# Mutating a minibinder against a Marinobacter DUF2190 family protein

The target is a DUF2190 family protein from Marinobacter sp.: MSAIFRSARNNVWVIEQAVTVQAAAYATGELVGGKLTLAGPFIKYGGLIESVIITDLAKQSIGKDVVIFDADPSNTTFTENSALAIADADLVNVIGVAPVLDWFDFSDNSVGQALNLAIPFVLDVGDSLYAAIVERGAPTYASTSDLTIRVGILPG

The starting minibinder is: QEVITFADLKRLAREFQIELAKISAKDRAARRRLQREYLREQRRLARQLERQRERRERRERRQ

Computed backbone of the complex, before any changes:
Amino acid sequence: MSAIFRSARNNVWVIEQAVTVQAAAYATGELVGGKLTLAGPFIKYGGLIESVIITDLAKQSIGKDVVIFDADPSNTTFTENSALAIADADLVNVIGVAPVLDWFDFSDNSVGQALNLAIPFVLDVGDSLYAAIVERGAPTYASTSDLTIRVGILPG
Amino acid sequence: QEVITFADLKRLAREFQIELAKISAKDRAARRRLQREYLREQRRLARQLERQRERRERRERRQ
Repeated sequence: MSAIFRSARNNVWVIEQAVTVQAAAYATGELVGGKLTLAGPFIKYGGLIESVIITDLAKQSIGKDVVIFDADPSNTTFTENSALAIADADLVNVIGVAPVLDWFDFSDNSVGQALNLAIPFVLDVGDSLYAAIVERGAPTYASTSDLTIRVGILPG
Repeated sequence: QEVITFADLKRLAREFQIELAKISAKDRAARRRLQREYLREQRRLARQLERQRERRERRERRQ
């Protein structure tokens, strides 16, 4: 379920979504948070993906690749905490990858960000974007709710 | 009367990517200008597509 709408006044839309993880150790190349559906009726016909922000209550601060699809990657198996193998049939629908590599540690938690993205997307009425998050390292999460993702969109 | 399709929106997005790749990553002002131009044109086409869909739906209901 996507959280909706922080910036109605500023012509920027934010899709916020919990990323359900395992309270366990991960390894490089592994899927975290399953297949994410990024839905919002306010993104009719498309726009630009401007930013991706990930919050981490476990302060693991591990870089992640956020793979973004403009159609449901229904031929790919999304197994949590396992290597992600994107099916060739779904690869053609990848519109970009947001590399979340800039991590900022605070006392008990951290935030990673990928800013100034310019990934265009085009969606028909009723469609959603989809995403998969892939670990670039080996974090260990303490709680299933340690991660949240926010996708910043400039609508058309 | 110009008919706009979903393919026209996809073509615009592809053209944007091609033009963006010609601009240096360091030239933030030029990249921002191109992004604004893309979003303006995308909005124009999207509104036209929506108007076409609404006109078609009204005709179908009257039948």

Every structure and binding outcome here is computed, with nothing measured experimentally.

## F6V

How does F6V compare with the starting design in predicted affinity?

Result: It outperforms the start and becomes the incumbent, the design that receives the next mutation. In the binder's first helix, F6 lies against target V122, L123 and D124, while valine keeps only D124. The reduced contact does not explain the gain.

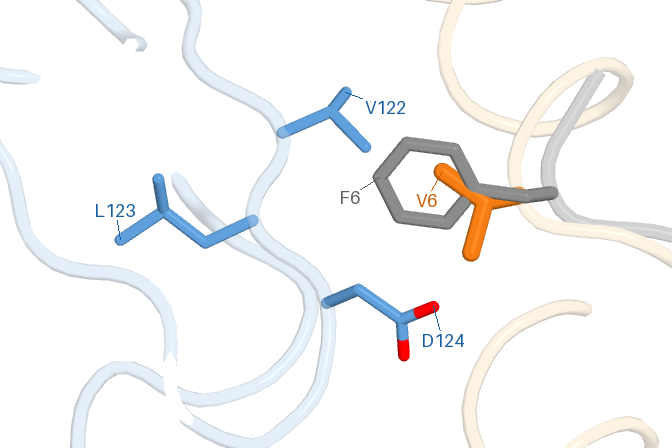
F6V beside target V122, L123 and D124, with the old side chain gray, the new one orange and target residues blue. Dashes in these pictures mark polar contacts in a single prediction; the discussion ignores those that don't recur across predictions.

## L9W, Q42T and A46Y

Would L9W, Q42T and A46Y be a step backward?

Result: Yes, predicted binding worsens sharply. Binder L9, Q42 and A46 all meet target Y45 in the incumbent, but the variant cannot be placed reliably. Added rings may crowd that tyrosine, though no mutation can be blamed individually.

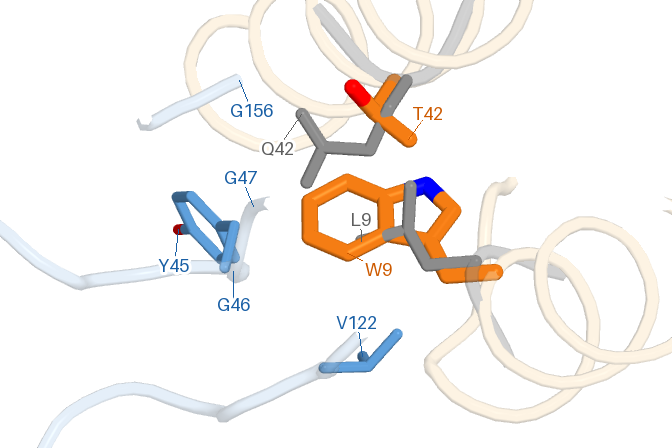
L9W and Q42T on the incumbent's pose, near target Y45, G46 and V122.

## Q35I

Does the Q35I variant still hold the target as well as before?

Result: Yes, about as well in the prediction, and the incumbent stays. This second-helix position keeps target L48 but loses A118, while binder L39 leaves target G47 and L48. Those contacts appear dispensable here.

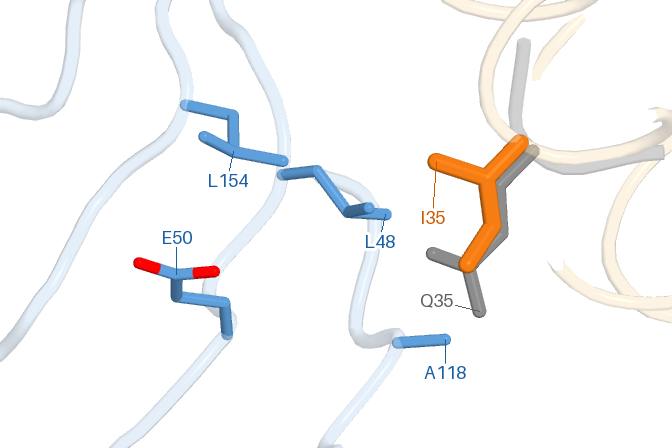
Q35I beside target L48, A118 and L154.

## V6I

Does V6I make the binder less sticky toward the target?

Result: No, it is predicted to be stickier and becomes the incumbent. Isoleucine keeps the contact with target D124 and also reaches Y45. Its extra carbon plausibly adds hydrophobic packing against the tyrosine without phenylalanine's bulk.

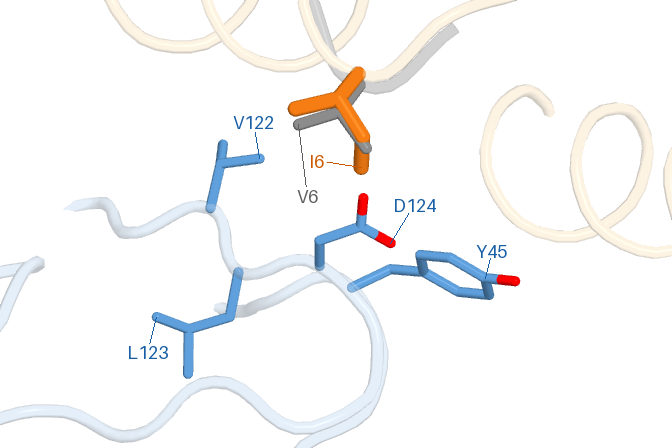
V6I beside target Y45, V122 and D124.

## F16W, L20M and Q35R

Do F16W, L20M and Q35R tighten the binder's hold?

Result: Seemingly not; the modelled grip loosens. Binder W16 keeps target L48 and P120 and adds A118, and R35 stays on target L48. Binder position 20 loses its faint touch on target A118, and L39 leaves target G47. These small shifts reveal no clear cause.

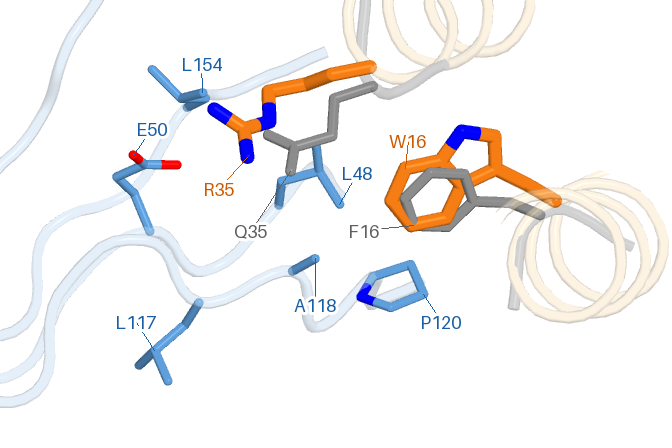
F16W and Q35R near target L48, A118 and P120.

## R53M

How does R53M compare with the incumbent in predicted affinity?

Result: It falls far short. R53, in the binder's second helix, hydrogen-bonds to target Y45 and forms a salt bridge with D124. Methionine only grazes Y45, and binder E50 stops resting against that ring. Arginine's charged, hydrogen-donating tip appears to be what matters.

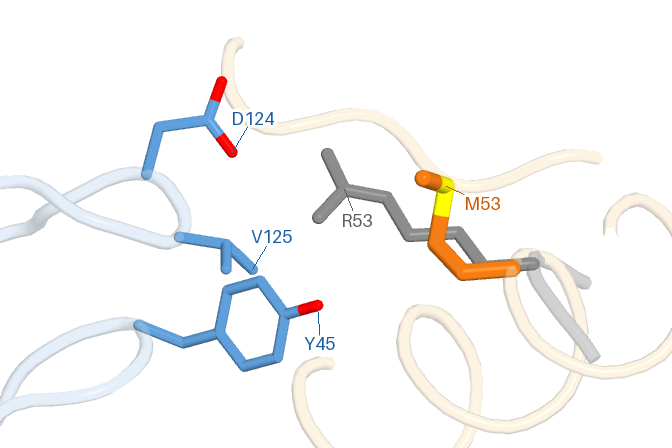
R53M beside target Y45, D124 and V125.

## R47S

Would R47S set the binder back?

Result: No, predicted binding more or less stands still, and R47 is retained. Neither side chain makes lasting contact with the target from this second-helix position, which probably explains the tolerance.

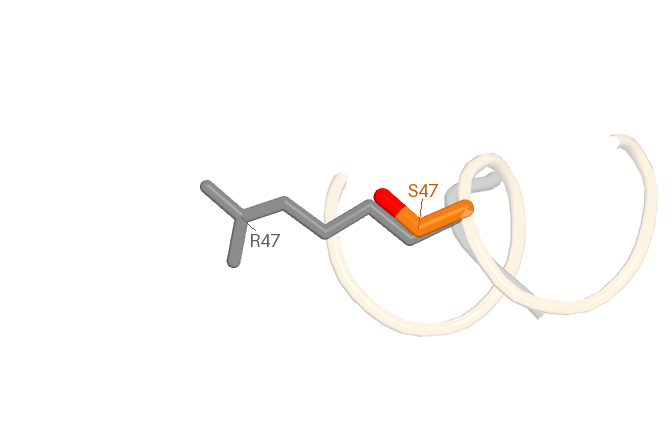
R47S, with no target residue near enough to draw.

## A13F, R31M and R53L

With A13F, R31M and R53L, does the binder hold on as well as before?

Result: No, its predicted hold is much weaker, with no dependable pose. In the incumbent, A13 sits against target P120, and R31 brushes target N116 and A118. Leucine cannot reproduce R53's polar bonds, a likely cost, though the other mutations may contribute.

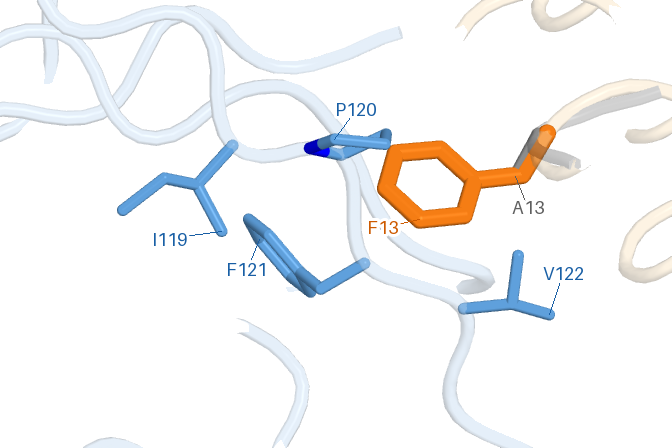
A13F on the incumbent's pose, near target P120, F121 and V122.

## R32A

Does R32A reduce the binder's stickiness?

Result: No, it is computed to be about equally sticky, and the incumbent stands. Neither arginine nor alanine engages the target steadily from this spot in the second helix, so there seems little to lose.

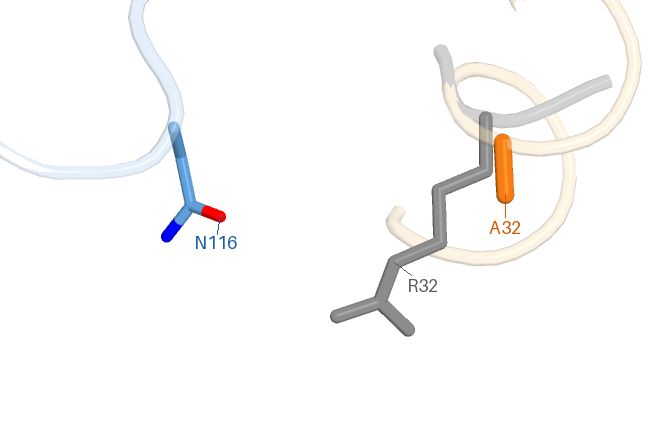
R32A near target N116.

## L9I, R43K and R53H

Do L9I, R43K and R53H give a firmer hold?

Result: Seemingly not; the predicted grip loosens greatly and the pose becomes uncertain. Binder L9 ordinarily meets target V122, and R43 meets target G156. Their replacements are conservative, whereas histidine is shorter than arginine and mostly uncharged. That makes R53H a suspect, although it is not isolated.

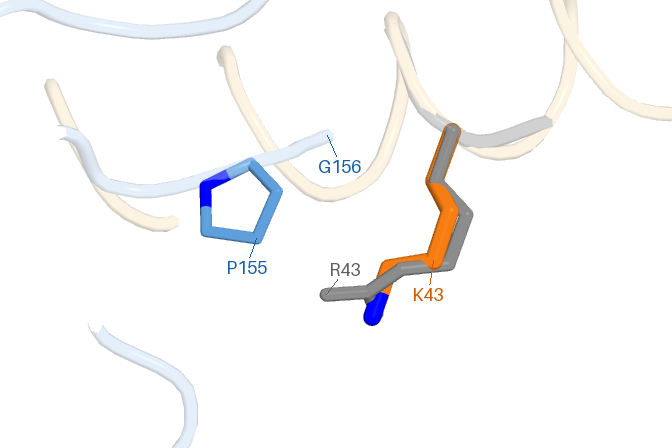
R43K on the incumbent's pose, beside target P155 and G156.

## A13W

How does A13W measure up to the incumbent?

Result: Its predicted affinity falls far short, and no convincing bound arrangement emerges. Binder A13 presses its methyl group from the first helix against target P120. Such a close fit probably leaves no room for tryptophan.

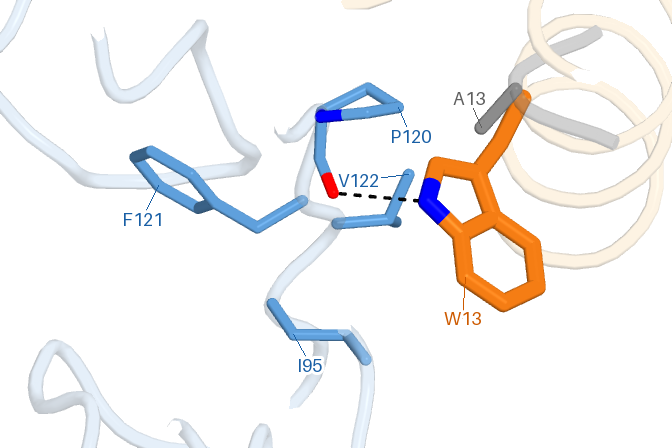
A13W near target I95, P120 and V122.

## E54Q

Would E54Q be a step backward?

Result: No, more like standing still in the prediction, so E54 stays. Although it neighbors binder R53, this position has no persistent target contact either way, and its charge seems unimportant.

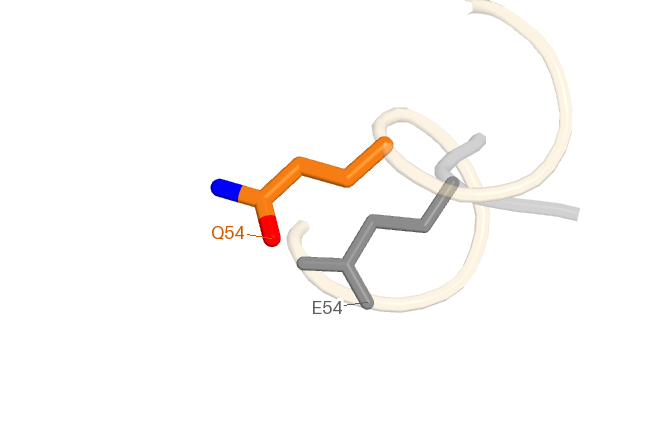
E54Q, with no target residue within drawing range.

## A46R

Does the A46R variant keep the incumbent's hold?

Result: No, it is predicted to hold on less well. From the second helix, arginine still touches target Y45 and adds a hydrogen bond to the G156 backbone. However, binder E50 loses its salt bridge to target K44, and binder R53 its hydrogen bond to target Y45. The new bond apparently cannot repay those losses.

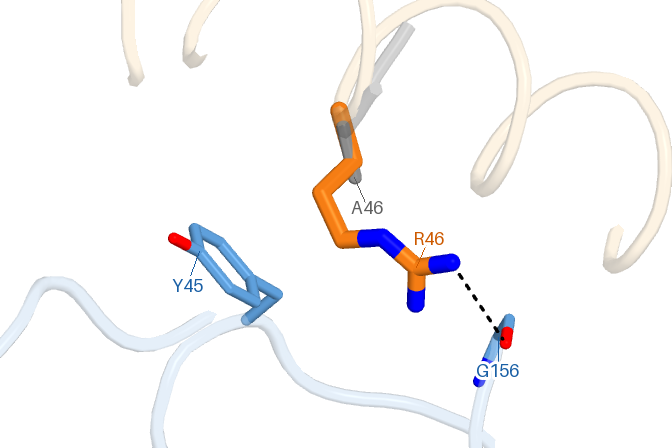
A46R beside target Y45 and G156.

## Q35F, A46Y and R53Y

Do Q35F, A46Y and R53Y make the binder less sticky?

Result: Yes, far less sticky in the model, which finds no trustworthy placement. Rings replace binder Q35 beside target L48, and binder A46 and R53 beside target Y45. Crowding and the missing salt bridge to target D124 could both contribute.

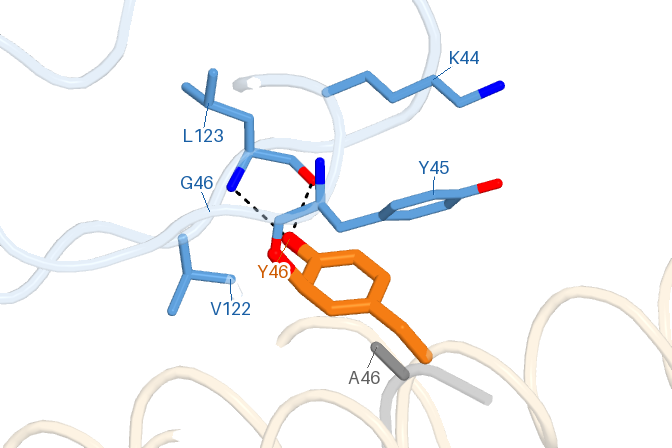
A46Y near target K44, Y45 and G46.

## I6E, L49A and E50Q

With I6E, L49A and E50Q, does the binder hold more tightly?

Result: Seemingly not; its computed grip is far looser and its position unresolved. All three original residues contact target Y45. The variant trims hydrophobic surface, removes the charge paired with target K44 and may put an acid beside target D124. These effects cannot be separated.

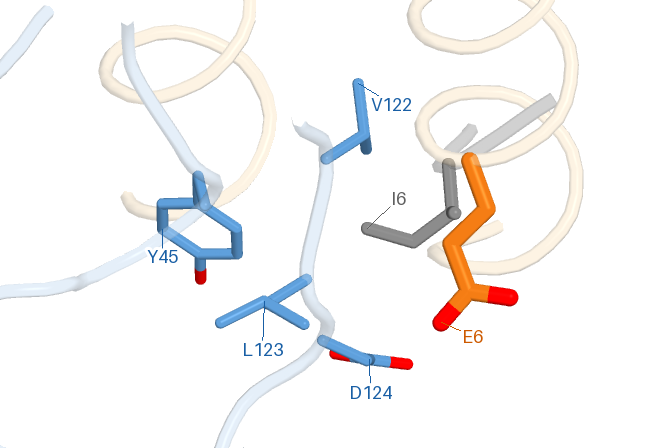
I6E on the incumbent's pose, near target Y45 and D124.

## E2P, Q35I and Q42H

How does the variant with E2P, Q35I and Q42H compare in predicted affinity?

Result: It outperforms the incumbent, and all three mutations carry forward. Binder position 42 trades a hydrogen bond to the target's Y45 backbone for packing against G46 and G156. Binder R31 and R43 gain hydrogen bonds to the backbones of target N116 and P155, respectively, while binder Y38 and L39 leave target L48, and L39 also leaves G47.

Histidine's flat ring may suit the exposed glycine backbone. Since binder loop position 2 makes no steady contact and Q35I alone changes little, Q42H is a plausible but unproven source of the gain.

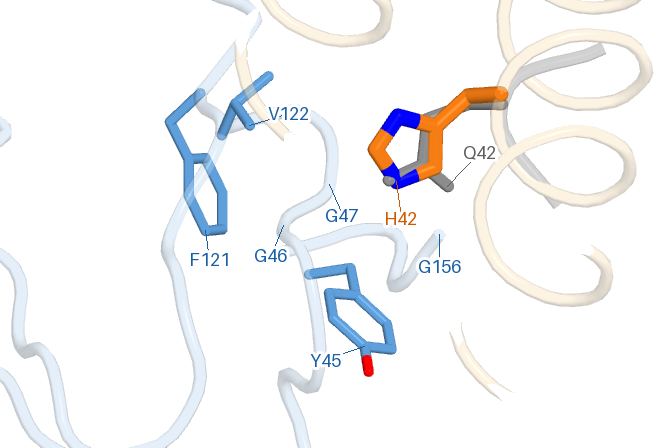
Q42H beside target Y45, G46 and G156.

## F16P, Y38H and E50R

Would F16P, Y38H and E50R set the binder back?

Result: Yes, predicted binding worsens greatly, leaving no reliable pose. Binder F16 and Y38 both rest on target P120 in the incumbent. Proline may distort the first helix, histidine offers less hydrophobic surface, and R50 could repel target K44. Any of these might be responsible.

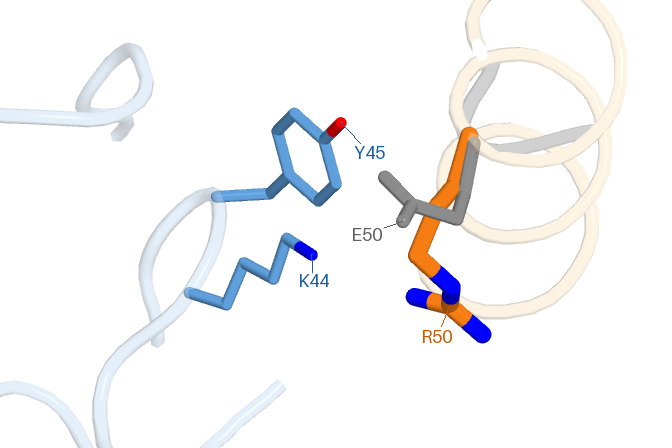
E50R on the incumbent's pose, beside target K44 and Y45.

## I4V, A29R and I35Q

With I4V, A29R and I35Q, does the binder still hold on as well?

Result: Yes, about as well by prediction, so the incumbent remains. Binder positions 4, in a loop, and 29, in the second helix, stay off the interface. Q35 keeps target L48 and adds A118, binder Y38 and L39 regain L48, and binder R31 loses its bond to target N116. These exchanges may cancel or simply matter little.

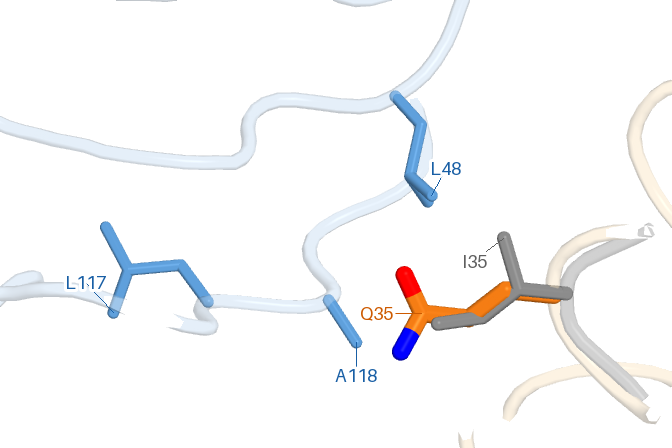
I35Q beside target L48, L117 and A118.

## What this target wants from a binder

The best design carries E2P, F6I, Q35I and Q42H, has a confidently modelled interface, and is predicted to bind far better than the start: QPVITIADLKRLAREFQIELAKISAKDRAARRRLIREYLREHRRLARQLERQRERRERRERRQ

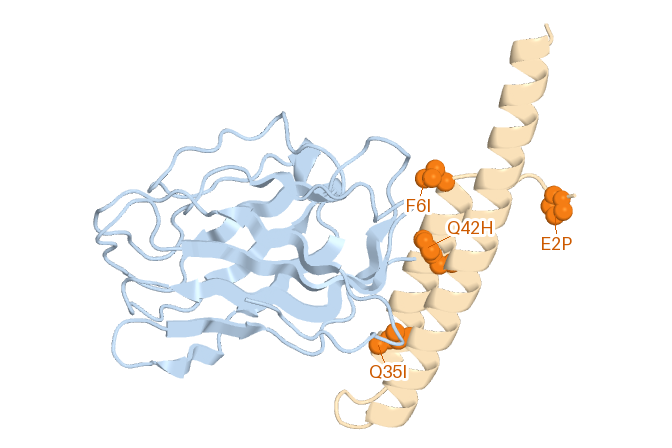
The final complex, with the target pale blue, the binder pale orange and side chains that differ from the start as orange spheres.

The predictions favor surrounding target Y45 with hydrophobic side chains and complementary charges. On the binder, that means isoleucine at 6, alanine at 46 and leucine at 49, with glutamate at 50 facing target K44 and arginine at 53 facing target D124. Single mutations support the choices at 6, 46 and 53; the others rest on contacts and combined mutations.

Around target P120 and V122, the favored binder keeps a small residue at 13, flanked by hydrophobic L9 and aromatic F16 and Y38. Histidine at binder 42 appears to suit target G46 and G156. Binder position 35 accepts glutamine or isoleucine, and 32, 47 and 54 tolerate the replacements tried.

The predictions argue against bulk at binder 13 or 46, against replacing R53, and against gaining a new contact at the expense of the polar network around target K44, Y45 and D124.